# Mutating an antibody Fv against a putative transcriptional regulator

## The starting design

The starting design is an antibody Fv modelled against a putative transcriptional regulator from the Terrabacteria group.

Target sequence: MNSKLYNKIGLKIKIERVKRNISQEKLAELADLSRPTIGAIERGQKSPTFNTLEAIADAFGMTVQELCNFDNI

Starting design: VH: QVQLVQSGAEVKKPGASVKVSCKASGYSITNSLIHWVRQAPGQGLEWMGYIYPKTGKTKYNEKFKGKATMTSDTSASTAYMELSSLRSDDTAVYYCARDNLVKPENEFYWGQGTTVTVSS VL: DIVMTQSPSTLSASVGDRVTITCKASQSVGNKFAWYQQKPGKAPKLLISDATRLQSGVPSRFSGSGSGTEFTLTISSLQPDDFATYFCQQHLKGRLTFGQGTKLEIK

Computed backbone of the complex, before any changes:
């Protein structure tokens, strides 16, 4: 079941990835995930674990706090 | 068409430092990781770490934490690696290599290498 | 740390020979794997990426196979230009590790 939170975190991850011009494949590689998993997370179809959020934030050079800041989306 | 041109050979005494540059010709480095790899004489390749110039984020091989400092200047399309407190076993060829984060496939391009010789 | 182990360390062969070089990873790297050729005084040259994808300008006598933990580079008919050192490399999680190298020498 997608929730408002799943949709918000998925959209934030997509925005930060597109801003950095990183392909889904390269983000998946840096975060030790599959490309389909990145896609599902971005579409709000799958909730990332804390470990997954930390890996994605690290690939972006962000803290998890910064990655979970939805104020401008 | 991508070219990485590194600074010239350096001869240093123990205890000195050296800063190696790696300039990208014909493109911006912001959409890339710039890796640094060393090769001691007669030895294999050893990954030192990378810098992501867009954010300044670095990842180091633990062996080189405190020895190497990686920085970049995106306006000059140049990455830098500084080695401190040089010892004779730091004598090696140091390569930069670019990983393009836009493309899904791995297409590493390598600089020509910079020879650093540490001798008394 | 993912350790890459190549065999053999040195390989003597003649022009026209079929040669194989193997590389084992200490844990699975999927297809995040590449083969390089290096000649003395030169930077490594990428031959094969993603375990099997031949790079543009690399002769078709080079091929790569394998996935996960075991990978093979094959040169189907050795040419004089192929005498060099070959390295395997993994890039899982953006960290690189390399095999110790295989020196391919003329017999």
């Amino acid at each position: 079941m997608n929730s408002k939170l799943y949709n918000k975190i998925g959209l934030k991850i997509k925005i930060e990835r597109v801003k950095r011009n990183i392909s889904q494949e390269k983000l998946a590689e840096l975060a030790d995930l599959s490309r389909p998993t990145i896609g599902a997370i971005e579409r709000g179809q799958k909730s990332p674990t804390f470990n997954t959020l930390e890996a994605i934030a690290d690939a972006f050079g962000m803290t998890v706090q910064e990655l979970c800041n939805f104020d401008n989306i | 068409q991508v070219q990485l041109v590194q600074s010239g050979a350096e001869v240093k005494k123990p205890g000195a430092s050296v800063k190696v540059s790696c300039k990208a010709s014909g493109y911006s480095i912001t959409n890339s990781l710039i890796h640094w790899v060393r090769q001691a004489p007669g030895q294999g390749l050893e990954w030192m770490g990378y810098i992501y110039p867009k954010t300044g984020k670095t990842k180091y091989n633990e062996k080189f934490k405190g020895k190497a400092t990686m920085t970049s200047d995106t306006s000059a399309s140049t990455a830098y690696m500084e080695l401190s407190s040089l010892r004779s076993d730091d004598t090696a060829v140091y390569y930069c290599a670019r990983d393009n984060l836009v493309k899904p496939e791995n297409e590493f391009y390598w600089g020509q290498g910079t020879t650093v010789t540490v001798s008394s | 740390d993912i350790v890459m182990t190549q065999s053999p360390s040195t390989l003597s062969a003649s022009v026209g020979d079929r040669v194989t070089i193997t590389c084992k990873a200490s844990q699975s790297v999927g297809n995040k794997f590449a083969w390089y050729q290096q000649k003395p005084g030169k930077a490594p040259k990428l031959l094969i990426s993603d375990a099997t994808r031949l790079q543009s300008g690399v002769p078709s006598r080079f091929s790569g196979s394998g996935s996960g933990t075991e990978f093979t580079l094959t040169i189907s008919s050795l040419q004089p230009d192929d005498f060099a050192t070959y390295f395997c490399q993994q890039h899982l999680k953006g960290r690189l590790t390399f095999g110790q190298g295989t020196k391919l020498e003329i017999k």

All structures and all judgments about binding here are computed rather than measured. Binder residues carry H: (heavy chain) or L: (light chain), and target residues have no prefix. Numbering is sequential along each chain.

The Fv sits on a patch of helices and loops. In CDR-H3, H:Asp99 forms a salt bridge with Lys26, while neighbouring residues follow Asn21, Ile22, Ser23 and Glu25. CDR-H2 covers Arg20 and pairs H:Lys57 and H:Lys59 with Asp58. The light chain adds salt bridges from L:Lys32 to Glu25 and from L:Lys93 to Asp32.

Each trial mutates the best design so far, the incumbent, and is compared with it.

## Trial 1: H:N106R and L:G94D

H:Asn106 grazes Lys26, and L:Gly94 grazes Glu29 and Leu30. Following H:N106R and L:G94D, the Fv is predicted to bind far more weakly. No reliable pose emerges. Placing arginine near Lys26 or aspartate near Glu29 could cause repulsion.

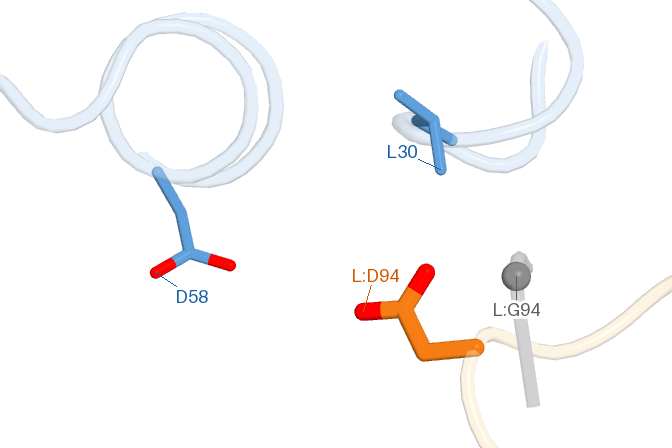
L:G94D overlaid on the earlier pose near Leu30 and Asp58, with the old side chain gray, the new one orange and target residues blue. The close-ups each come from a single predicted structure, whose polar contacts are dashed; the discussion ignores those that don't recur across predictions.

## Trial 2: H:T55Y and H:K103E

H:Thr55 brushes Arg20 and Phe60, while H:Lys103 brushes Ser23 and Lys26. Together, the mutations yield a much looser binder in the model. The pose is uncertain, so contacts cannot tell us whether added bulk or reversed charge is responsible.

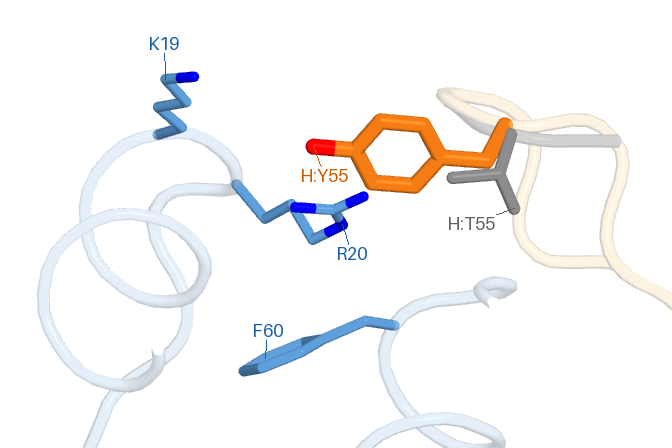
H:T55Y overlaid on the earlier pose, with Lys19, Arg20 and Phe60.

## Trial 3: H:Y52F and H:L101Y

H:Tyr52 rests on Arg20. H:Leu101 lies against Ile22 and shares a backbone hydrogen bond with Ser23. Per the model, this pair probably impairs recognition. Without a dependable pose, the lost hydroxyl and the new ring both remain possible causes.

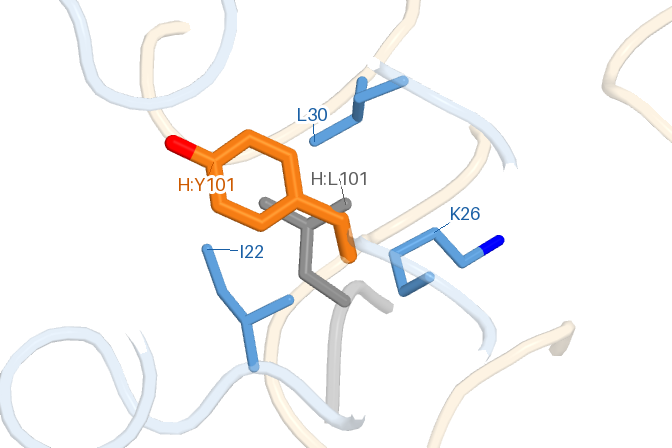
H:L101Y with Ile22, Lys26 and Leu30.

## Trial 4: H:K54R and H:V102S

H:Lys54 hydrogen-bonds to the Lys19 backbone and leans on Arg20, and H:Val102 contacts Asn21. Following both mutations, predicted binding is far stronger, and this variant becomes the incumbent.

H:Arg54 only skims Arg20, and H:Ser102 stays against Asn21. Elsewhere, H:Asn31 bonds to the Asn21 backbone, H:Leu33 meets Leu30 and H:Thr55 meets Gly61, while the H:Lys59 salt bridge and light-chain packing against Glu29 disappear. Small, polar serine may suit Asn21 and let the heavy chain settle, but neither mutation is tested alone.

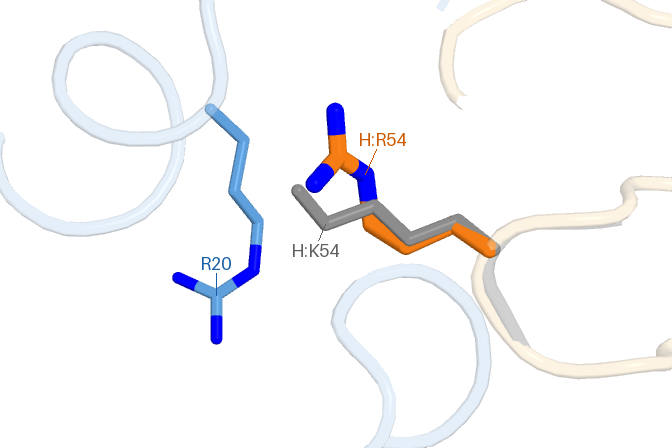
H:K54R beside Arg20, with the old binder overlaid on the new pose.

## Trial 5: H:L33Y and H:N100F

H:Leu33 sits against Leu30, and the H:Asn100 backbone bonds to Lys26. These mutations are expected to yield a much looser binder. No trustworthy pose results; perhaps the rings need more room than the site offers.

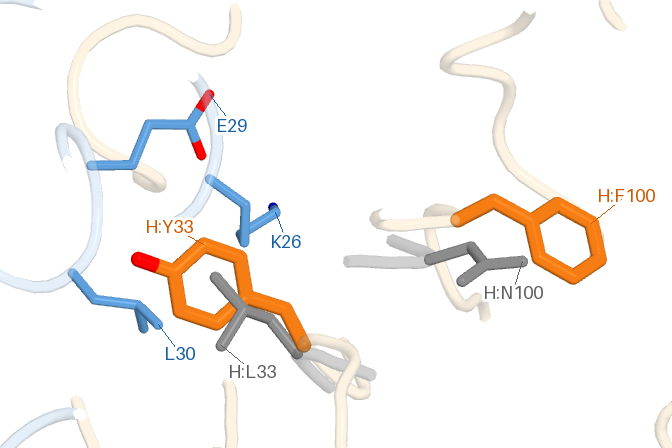
H:L33Y and H:N100F with Lys26, Glu29 and Leu30.

## Trial 6: H:P104I

H:Pro104 rests against Ser23 and Glu25. Per the model, H:P104I probably impairs recognition. Isoleucine keeps only the Glu25 contact, although the H:Lys103 backbone gains a bond to Ser23. Proline's constrained ring may help shape the loop.

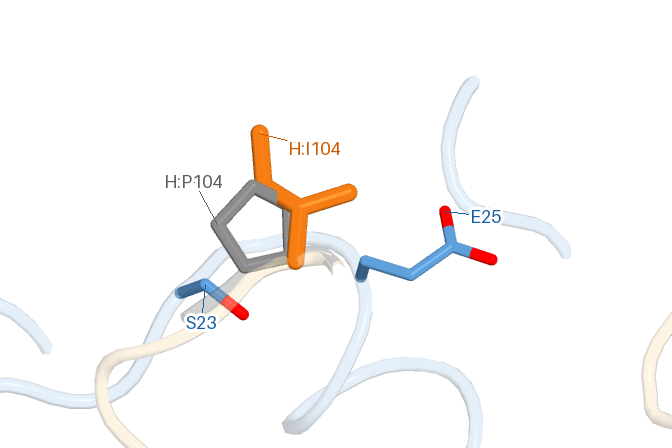
H:P104I with Ser23 and Glu25.

## Trial 7: H:N31Y

H:Asn31 hydrogen-bonds to the Asn21 backbone. Following H:N31Y, computed binding is far weaker. Tyrosine lies against Arg20 and Asn21 without that bond, and H:Leu33 leaves Leu30. The larger side chain may disturb nearby packing.

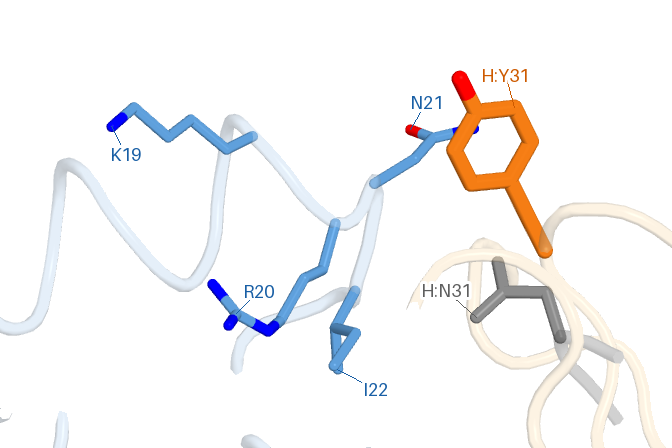
H:N31Y with Lys19, Arg20, Asn21 and Ile22.

## Trial 8: H:L101D

In the incumbent, H:Leu101 bonds backbone to backbone with Ser23 and touches Lys26. H:L101D yields a looser binder in the prediction. Aspartate hydrogen-bonds to Ser23, and H:Tyr50 to Glu29, but the Asn21, Leu30 and Gly61 contacts gained in trial 4 are lost. The new bonds may not repay the cost of partly burying a charge.

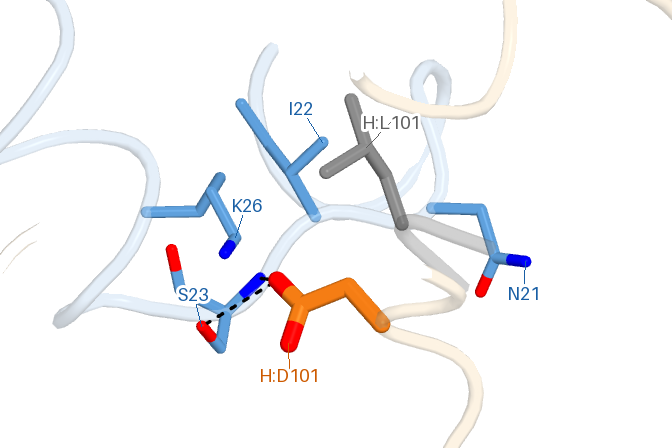
H:L101D with Asn21, Ile22, Ser23 and Lys26, the old binder overlaid on the new pose.

## Trial 9: H:L33Y and H:L101F

These leucines contact Leu30 and Lys26, respectively. The model suggests that replacing both severely impairs recognition. The pose is unresolved. H:L33Y also appears in trial 5, making it a suspect, but either ring could crowd the interface.

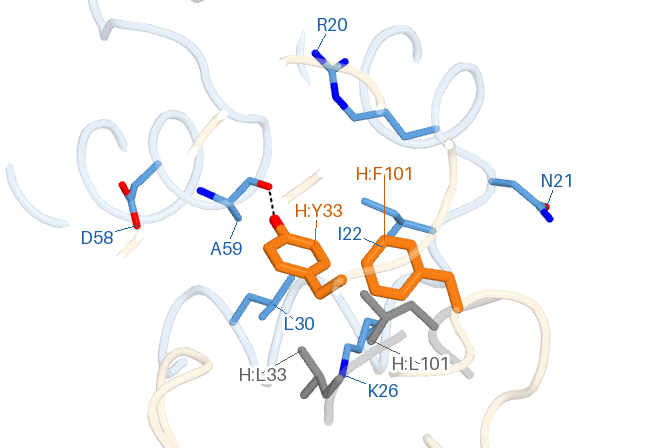
H:L101F and H:L33Y amid target residues including Ile22, Lys26 and Leu30.

## Trial 10: H:Y52R

H:Tyr52 now lightly contacts Ile22, Leu30 and Ala59. Following H:Y52R, the Fv is expected to bind far more weakly. It cannot be placed reliably, but a charge plausibly suits this nonpolar patch poorly.

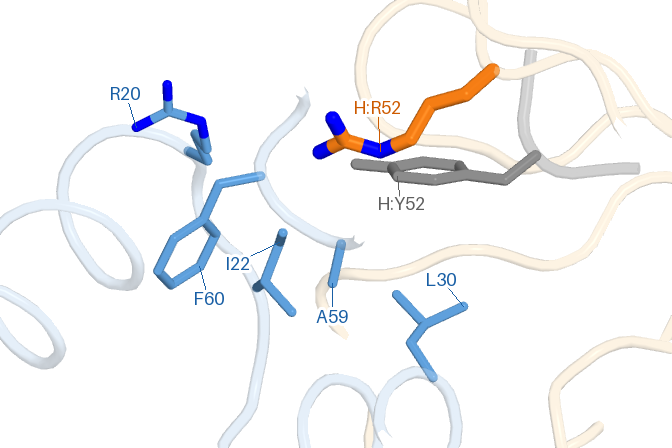
H:Y52R with Arg20, Ile22, Leu30, Ala59 and Phe60.

## Trial 11: H:T55K and H:L101V

H:Thr55 lies against Gly61, and H:Leu101 engages Ser23 and Lys26. The pair yields a much looser modelled binder. Lysine retains the Gly61 contact, and valine keeps leucine's contacts while adding a backbone bond to Ser23. Neighbours gain bonds to Asn21 and Ser23, though H:Asn100 loses its bond to Lys26. These contacts do not readily explain so large a drop.

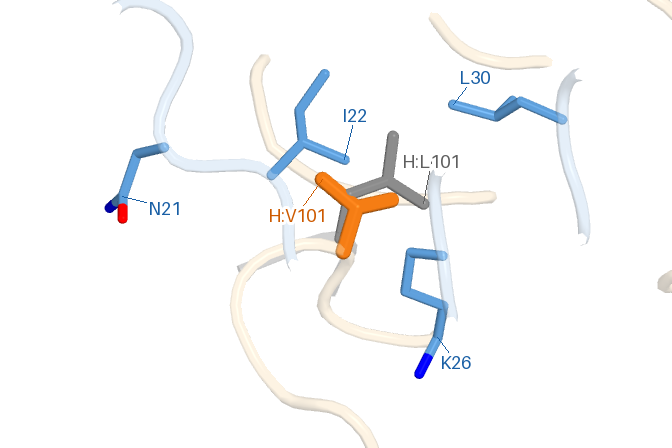
H:L101V in the double mutant, with Asn21, Ile22, Lys26 and Leu30.

## Trial 12: H:L101V

H:Leu101, still engaging Ser23 and Lys26, now changes alone. Per the model, H:L101V probably enhances recognition, and it joins the incumbent.

Valine again adds a backbone bond to Ser23. H:Tyr50 and H:Lys57 reach Leu30 and H:Lys59 bonds to the Glu29 backbone, while H:Asn31 releases Asn21. A compact nonpolar side chain may fit more closely than leucine, aspartate or a ring. Comparison with trial 11 points to H:T55K as the harmful mutation there.

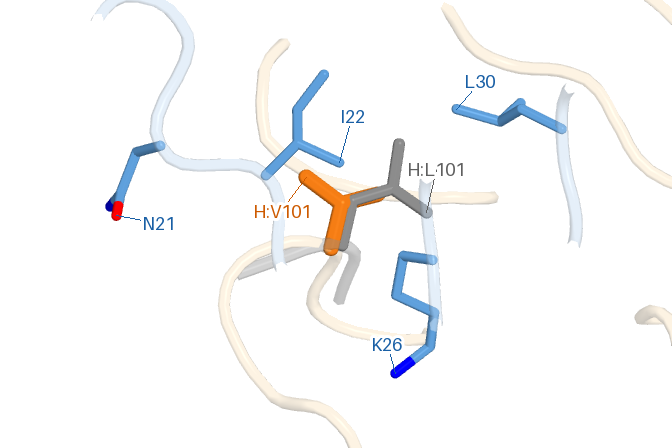
H:L101V with Asn21, Ile22, Lys26 and Leu30.

## Trial 13: H:D99Q

H:Asp99 pairs with Lys26 but also lies near the negative Glu29. Following H:D99Q, predicted binding is far weaker. Glutamine scarcely reaches Lys26, and the pose shifts: CDR-H2 gains Ala59 but loses packing at Arg20, Leu30 and Gly61. The salt bridge apparently outweighs any repulsion from Glu29.

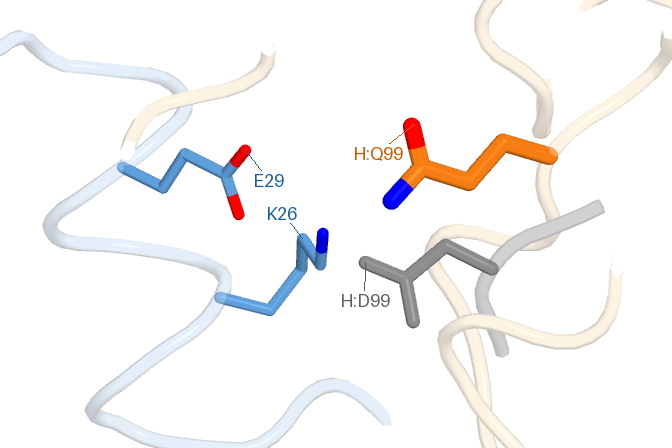
H:D99Q with Lys26 and Glu29.

## Trial 14: H:P104Y and H:E105D

H:Pro104 touches Glu25, and the H:Glu105 backbone bonds to Lys26. These mutations are computed to yield a much looser binder. Tyrosine keeps Glu25, but aspartate makes no lasting contact, and other links to Lys26, Glu29 and Asp58 break. Losing proline or shortening the acid could distort the loop.

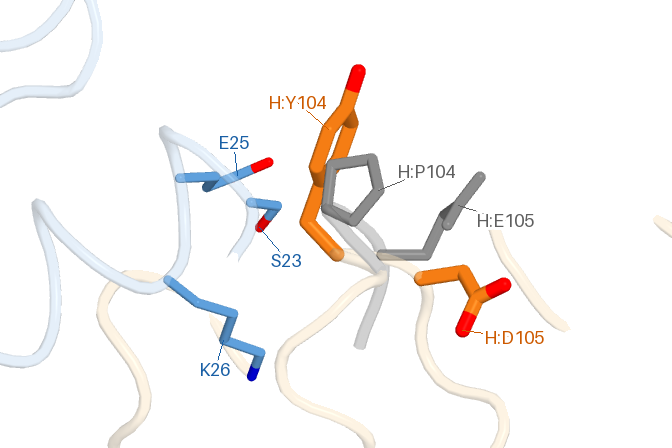
H:P104Y and H:E105D with Ser23, Glu25 and Lys26.

## Trial 15: H:R54E

H:Arg54 rests on Arg20 in the incumbent. Per the model, H:R54E probably leaves recognition intact, and the incumbent stays. Glutamate has no persistent target contact, while H:Ser102 gains hydrogen bonds to Asn21. Tolerance of a charge reversal suggests that H:Arg54 contributes little.

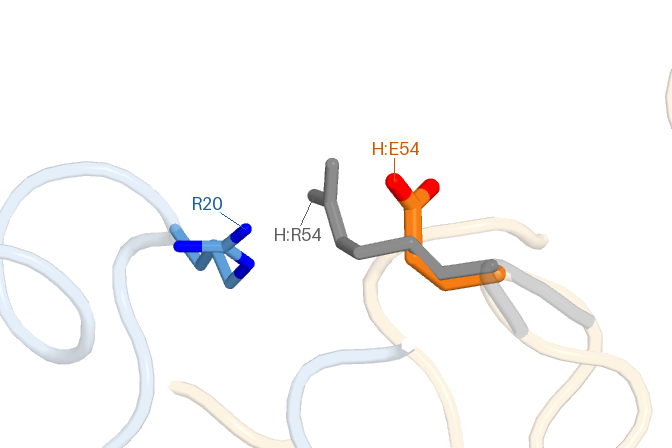
H:R54E with Arg20.

## Trial 16: H:T30K

H:Thr30 makes no consistent contact with the target. Following H:T30K, the Fv is predicted to bind about as strongly as before, and the mutation is not kept. Lysine also finds no partner, probably because it lies outside the interface.

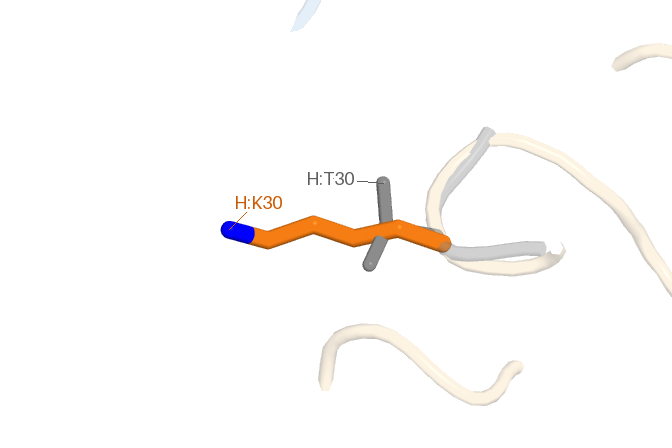
H:T30K, with no target residue near enough to draw.

## Trial 17: H:D99Y

H:Asp99 holds Lys26 through its salt bridge. H:D99Y yields a far looser binder in the model. Tyrosine touches Lys26 and hydrogen-bonds to Glu29, but H:Tyr50 and H:Lys57 leave Leu30, and the bridge to Asp58 breaks. As with glutamine, neutral contacts seem unable to replace the charge pair.

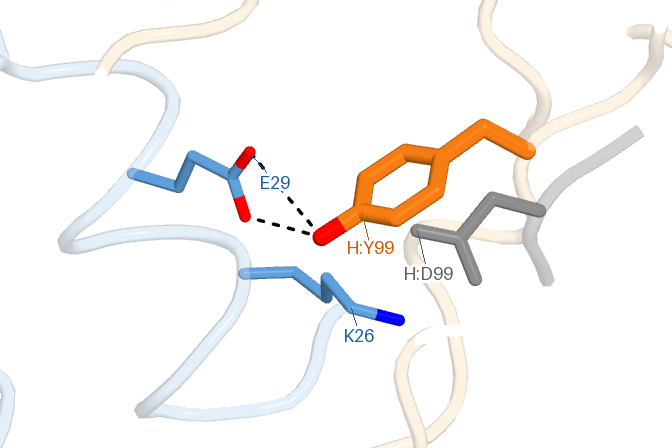
H:D99Y with Lys26 and Glu29.

## Trial 18: L:G94K

L:Gly94 just reaches Glu29. Per the model, L:G94K probably impairs recognition severely. No reliable pose is found. Since the aspartate-bearing variant in trial 1 also fares badly, space or backbone flexibility may matter more here than charge.

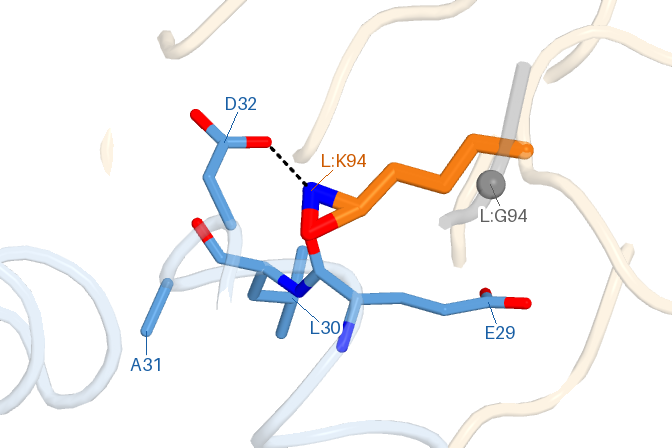
L:G94K with Glu29, Leu30, Ala31 and Asp32.

## The final design

The best design is that of trial 12, carrying H:K54R, H:L101V and H:V102S. It is predicted to bind far better than the start, with a confidently modelled interface.

Final sequence: VH: QVQLVQSGAEVKKPGASVKVSCKASGYSITNSLIHWVRQAPGQGLEWMGYIYPRTGKTKYNEKFKGKATMTSDTSASTAYMELSSLRSDDTAVYYCARDNVSKPENEFYWGQGTTVTVSS VL: DIVMTQSPSTLSASVGDRVTITCKASQSVGNKFAWYQQKPGKAPKLLISDATRLQSGVPSRFSGSGSGTEFTLTISSLQPDDFATYFCQQHLKGRLTFGQGTKLEIK

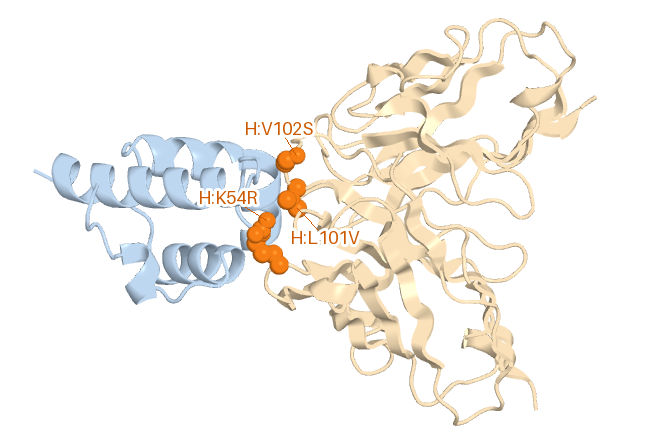
The final complex, with the target pale blue, the binder pale orange and side chains that differ from the start as orange spheres.

## What this target wants

The predictions favor a CDR-H3 built around Lys26 and Ser23. H:Asp99 supplies the negative charge, and the backbones of H:Asn100, H:Val101, H:Lys103 and H:Glu105 supply hydrogen bonds. Compact, nonpolar H:Val101 and rigid H:Pro104 are preferred. Small H:Ser102 fits against Asn21, though its own contribution is not isolated.

Around this core, the favored design sets aromatic H:Tyr50 and H:Tyr52 against Leu30, and small H:Thr55 against Gly61. Lysines meet the surrounding acids: H:Lys57 with Asp58, H:Lys59 with Asp32 and L:Lys32 with Glu25. H:Thr30 and H:Arg54 tolerate the charge changes tried.

The predictions argue against neutralizing H:Asp99, adding the charges tried at H:Tyr52, H:Thr55, H:Val101 or L:Gly94, and replacing H:Asn31 with tyrosine. Rings at H:Leu33, H:Asn100 and H:Val101 also look unfavorable, though that evidence comes only from paired mutations.